# Editing a nanobody against a streptococcal DUF306 protein

The target is a DUF306 domain-containing protein from Streptococcus sp., possibly just one domain of it: MASISVSQAIQPKFEQMAHVMLTTTFDEAYVYADGKRTDKIDGYRADFLVMTGDLAGLTFTAKFEKLPANVQQMQQYRMKFDAERTKVYVRQGQIGMSVWATELEPLAQSQK

The starting binder was a 112-residue nanobody: EVQLVESGGGLVQAGGSLRLSCVASGITLSNHLVAWYRQPPGNERDWVATIFRGLTVYADSVKGRFTVSRDNAKNTLYLQMNSLEPEDTATYYCWDEQDNIWGQGTLVTVSS

Numbering is sequential along each chain, without an antibody scheme. Nobody measured binding here, and all structures and outcomes are computed predictions.

The starting site was largely hydrophobic. In the binder's CDR2, F52 lay against target L22 and M74, L55 against V20, M51 and M74, and V57 against M51. Binder L33 in CDR1 met target L22 and T59, while framework W47 covered target A56 and G57.

## L to R at position 55

The arginine seemed to hurt predicted binding badly, and the starting design stayed. The leucine had rested on target V20, M51 and M74, whereas the variant had no reliable placement. That greasy patch probably offered little to compensate for burying a charge.

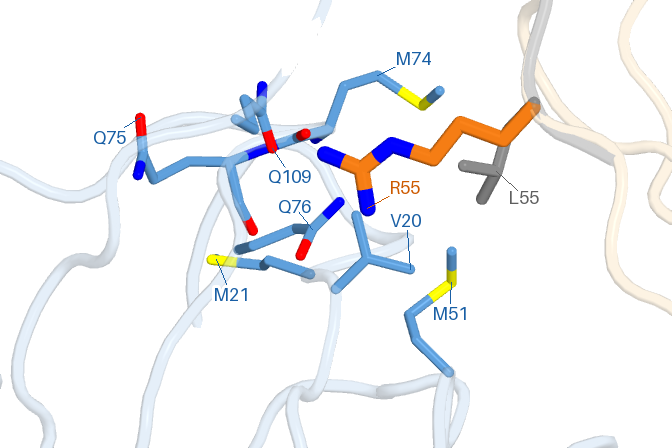
L to R at position 55, laid onto the earlier pose near target V20, M51 and M74, with the old side chain gray, the new one orange and target residues blue. Here and below, any dashes link polar atoms that lie close in one sampled model; the discussion ignores those that don't recur across predictions.

## F to L at position 52

This edit's predicted effect was strongly unfavorable, and it was dropped. The phenylalanine had covered target L22 and M74, but with leucine no dependable complex emerged. Both are hydrophobic, so the ring's size or flat shape may have mattered.

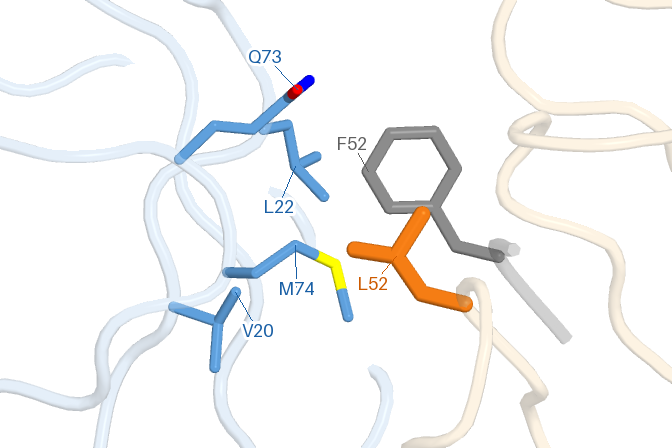
F to L at position 52, near target L22 and M74.

## N to K at position 100

Against the starting design, the lysine likely won on binding, and it was carried forward. Neither side chain at this CDR3 position touched the target steadily. Binder E97 gained packing and a hydrogen bond with target T59, so any benefit was probably indirect.

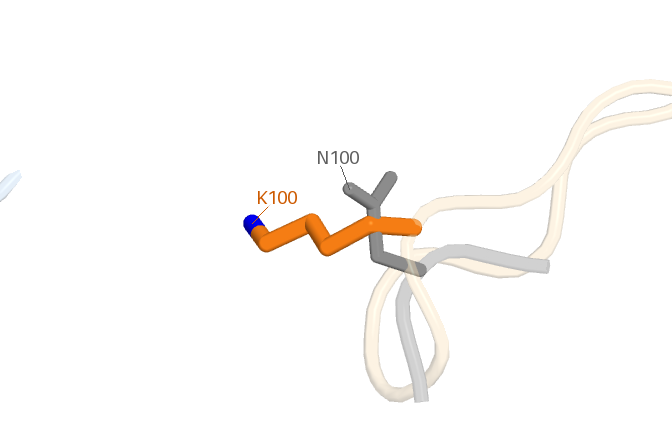
N to K at position 100, with no target residue close enough to draw.

## F to V at position 52, E to H at position 97

This variant was predicted to bind worse and was dropped. The valine still reached target L22 and M74, but the histidine only grazed target T59, losing the glutamate's hydrogen bond. Binder L33 and R53 picked up contacts with target T59 and Q73, respectively. Either the missing ring or the missing bond could explain the decline.

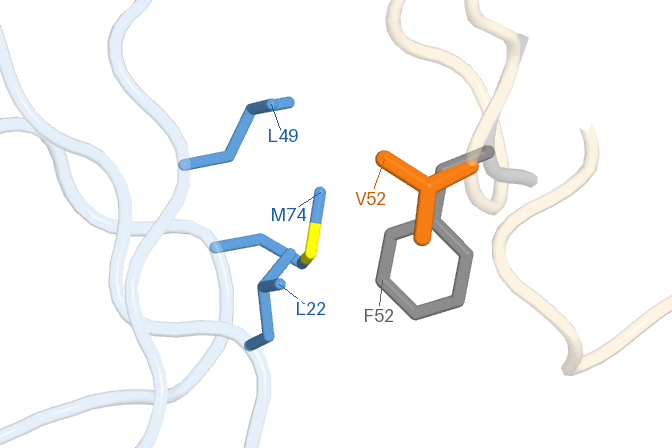
F to V at position 52, near target L22, L49 and M74.

## L to W at position 33, T to S at position 50

Predicted binding trailed far behind the best design so far, and the pair was discarded. Binder L33 had leaned on target L22, and T50 had brushed target L49. The variant found no convincing pose. Tryptophan's bulk may have crowded the interface, though the serine was not tested separately.

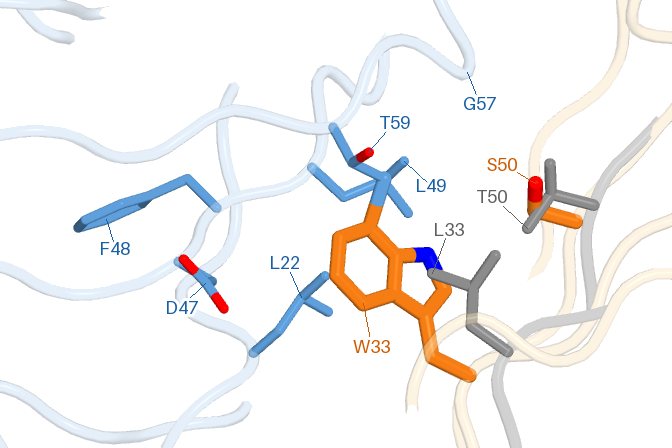
L to W at position 33 and T to S at position 50, near target L22, L49 and T59.

## V to L at position 34

The leucine looked neutral for predicted binding and was not kept. Neither residue made steady target contact, so the extra carbon presumably had nothing to offer the interface.

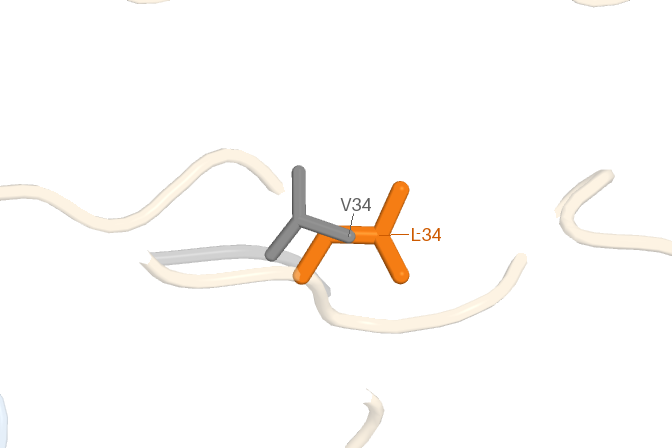
V to L at position 34, with no target residue close enough to draw.

## T to I at position 56

The computed effect was about neutral, so the threonine stayed. It had only skimmed target M51, and isoleucine made no lasting contact. Added hydrophobicity probably did little this far toward the interface's edge.

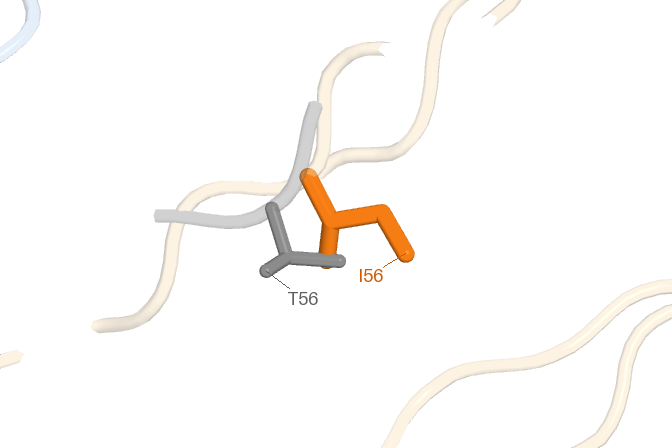
T to I at position 56, with no target residue close enough to draw.

## F to Y at position 52, K to Y at position 100

Against the best design so far, this pair likely won on binding, and both edits were kept. The pose shifted. Binder Y52 only grazed target D47, giving up the phenylalanine's contacts with L22 and M74. Binder Y100 packed against target R91, where the lysine had touched nothing steadily.

Elsewhere, binder Y37 gained a hydrogen bond to the target's G57 backbone, W47 reached target L49, and L33 traded target L22 for T59. Binder R53 lost its hydrogen bond to target Q73 and its contact with M74. With so much rearranged, neither tyrosine could claim the gain alone.

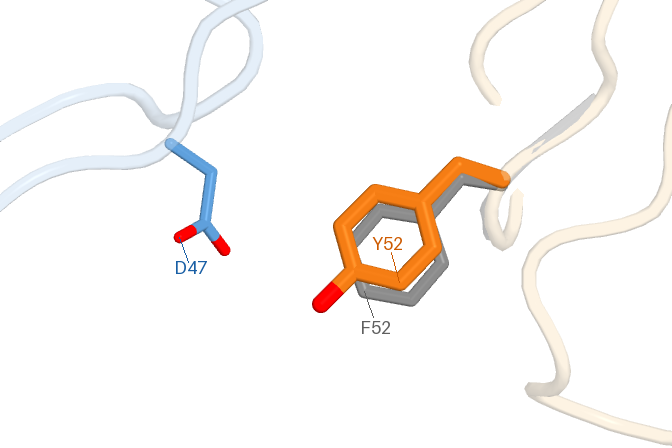
F to Y at position 52, near target D47, with the old binder laid onto the new pose.

## T to I at position 50, E to G at position 97

This variant was dropped, with predicted binding far worse. Binder T50 had sat against target L49, and E97 had barely reached target T59. Afterwards the binder could not be placed with confidence. Isoleucine may have been too large, or glycine may have loosened CDR3.

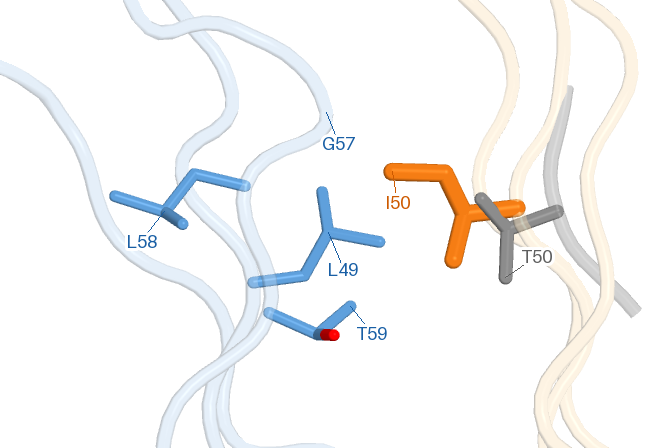
T to I at position 50, laid onto the earlier pose near target L49, G57 and T59.

## V to K at position 57, Y to W at position 58, Y to E at position 100

Predicted binding fell far short of the best design so far, which stayed. Binder V57 had rested on target M51 and M74, Y58 had brushed M51, and Y100 had met R91. No trustworthy pose remained. A lysine facing two methionines was a plausible culprit, but the edit was not isolated.

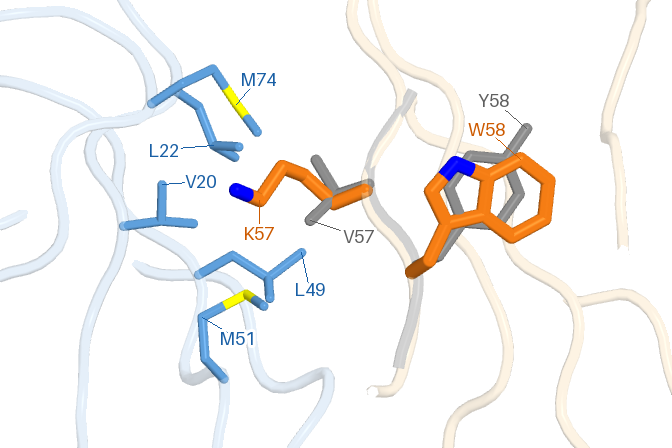
V to K at position 57 and Y to W at position 58, laid onto the earlier pose near target L22, M51 and M74.

## L to N at position 33, V to I at position 57, Y to K at position 100

Together these seemed to help predicted binding, and all were carried forward. Binder I57 kept the valine's contacts with target M51 and M74 and added L22. Binder Y52 now packed against target L22 and D47 and hydrogen-bonded to D47.

Meanwhile, binder N33 gave up the leucine's contact with target T59, and K100 merely grazed target Q92 instead of packing on R91. A snugger CDR2 may have outweighed those losses, though no single edit could be credited.

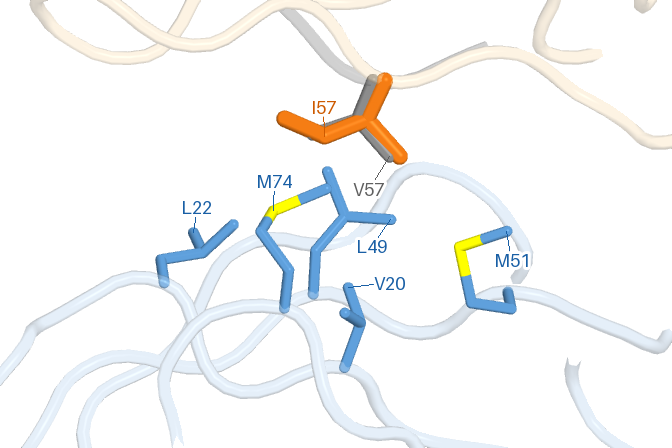
V to I at position 57, near target L22, M51 and M74.

## L to H at position 55

The predicted effect was unfavorable, so the leucine stayed. It had contacted target L22, Q73 and M74. Histidine kept the last two and added a hydrogen bond to Q73, but lost L22. The new bond apparently did not repay the lost hydrophobic packing.

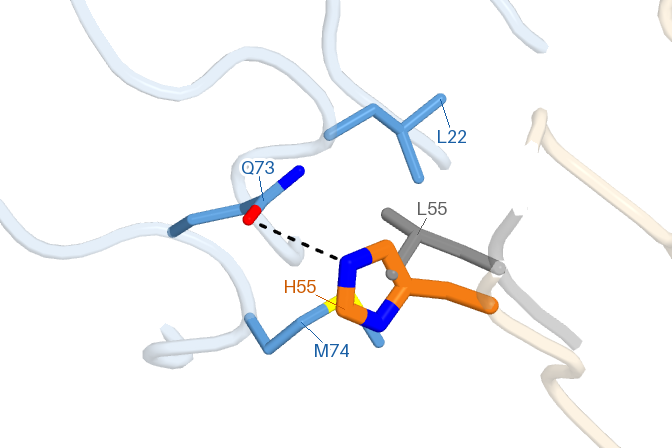
L to H at position 55, near target L22, Q73 and M74.

## Y to W at position 52, L to T at position 55, K to Y at position 100

This variant likely tied on binding with the best design so far and was not adopted. Binder W52 kept packing on target L22 and D47 and added T23, but lost T59 and the D47 hydrogen bond. Binder T55 hydrogen-bonded to target Q73 and packed only on M74, while Y100 spread across target R91, Q92 and Q94.

Binder Y37 lost its bond to target G57, and W95 lost target Q94. Gains and losses may have cancelled, so the tie did not show that each edit was harmless.

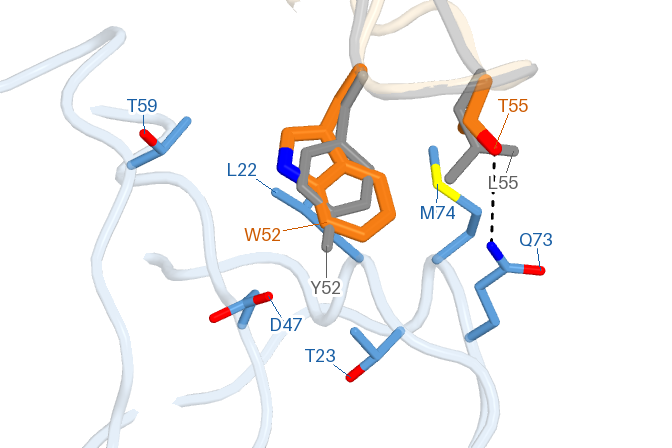
Y to W at position 52 and L to T at position 55, near target L22, T23, D47, Q73 and M74.

## S to E at position 30

The prediction showed no real gain or loss, and the serine stayed. Neither side chain engaged the target steadily, so the new charge probably faced solvent.

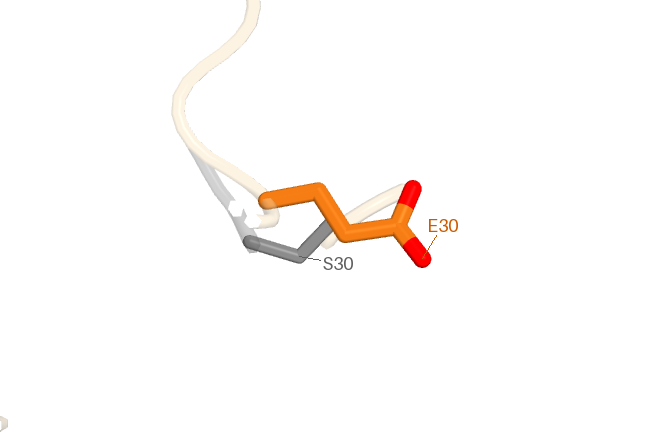
S to E at position 30, with no target residue close enough to draw.

## V to L at position 34, R to G at position 53

Predicted binding resembled that of the best design so far, which was retained. Position 34 again made no steady contact. Binder R53 had only brushed target T23 and D47, and glycine lost even that, suggesting the arginine contributed little in this pose.

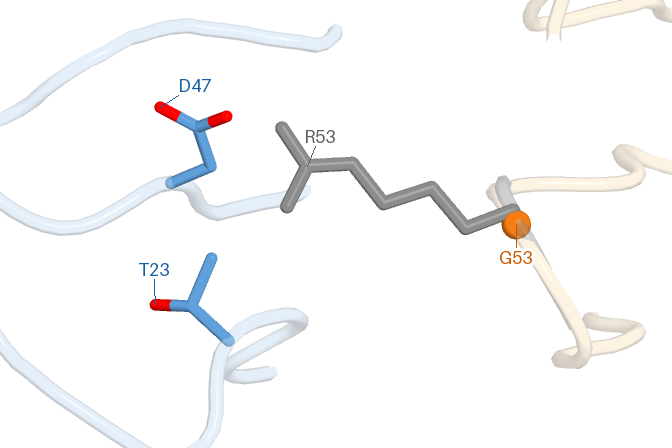
R to G at position 53, near target T23 and D47.

## Y to K at position 52, I to E at position 57, K to Q at position 100

This set seemed to hurt predicted binding severely and was discarded. Binder Y52 and I57 had together covered target L22, D47, M51, T59 and M74, while K100 was peripheral. The variant had no credible pose. Two charges beside the hydrophobic patch were a likely cause, even with target D47 available to pair with lysine.

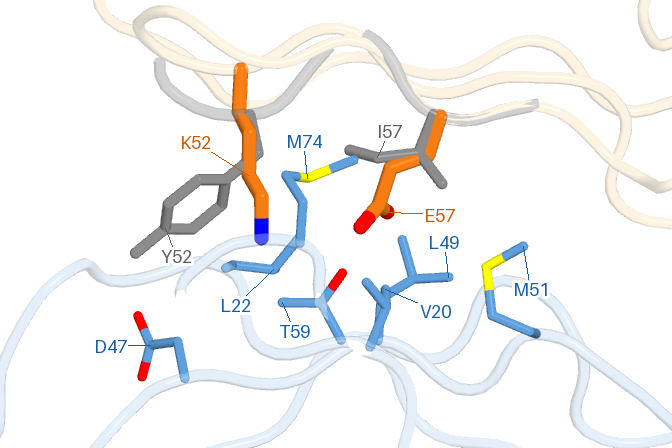
I to E at position 57 and Y to K at position 52, laid onto the earlier pose near target L22, D47, M51 and M74.

## Y to V at position 52, L to I at position 55, Q to N at position 98

The computed effect was unfavorable, and the edits were dropped. Binder V52 held only target L22, losing T59 and D47 along with the hydrogen bond. Binder I55 held only target M74, and position 98 made no steady contact either way. Binder Y37 also lost its bond to target G57, and I57 lost target L22. The shorter reach of the two beta-branched side chains probably thinned the packing.

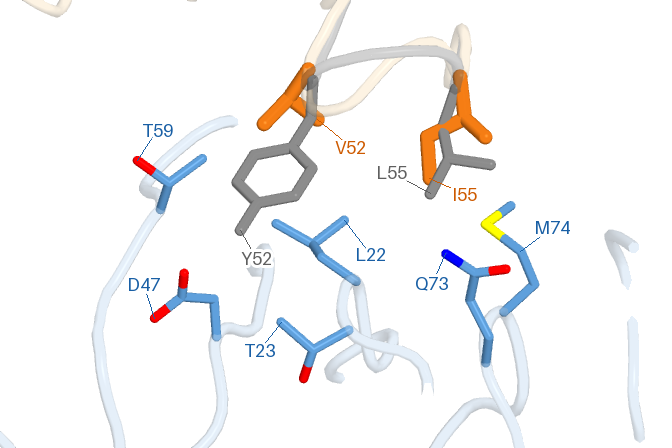
L to I at position 55 and Y to V at position 52, near target L22, D47, Q73 and M74.

## The final design and what the target wants

The best design overall carried L to N at position 33, F to Y at position 52, V to I at position 57 and N to K at position 100. It was predicted to bind far better than the start, with a confidently modelled interface.

Final sequence: EVQLVESGGGLVQAGGSLRLSCVASGITLSNHNVAWYRQPPGNERDWVATIYRGLTIYADSVKGRFTVSRDNAKNTLYLQMNSLEPEDTATYYCWDEQDKIWGQGTLVTVSS

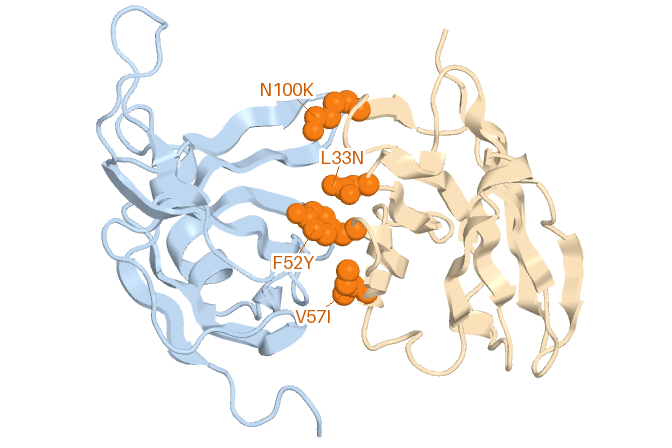
The whole final complex, with the target pale blue, the binder pale orange and side chains that differ from the start as orange spheres.

The predictions favor a hydrophobic CDR2 over target L22, M51 and M74. At binder position 52 they favor an aromatic ring, with tyrosine also able to hydrogen-bond to target D47. Position 55 suits leucine, and position 57 suits a branched hydrophobic residue such as isoleucine.

Around that core, the modelled interface relies on binder W47 over target L49, M51, A56 and G57, and on T50 against L49. Binder Y37 hydrogen-bonds to the target's G57 backbone and Q94, W95 packs on target Q92 and Q94, and W102 bonds to the Q92 backbone and packs on Q94. Of these, only T50 was edited, and never alone.

Binder positions 30, 34, 53 and 56 look tolerant, and position 100 can take lysine or tyrosine. The predictions argue against charges at 52, 55 or 57, against losing the ring at 52, and against trading hydrophobic packing at 55 for a hydrogen bond.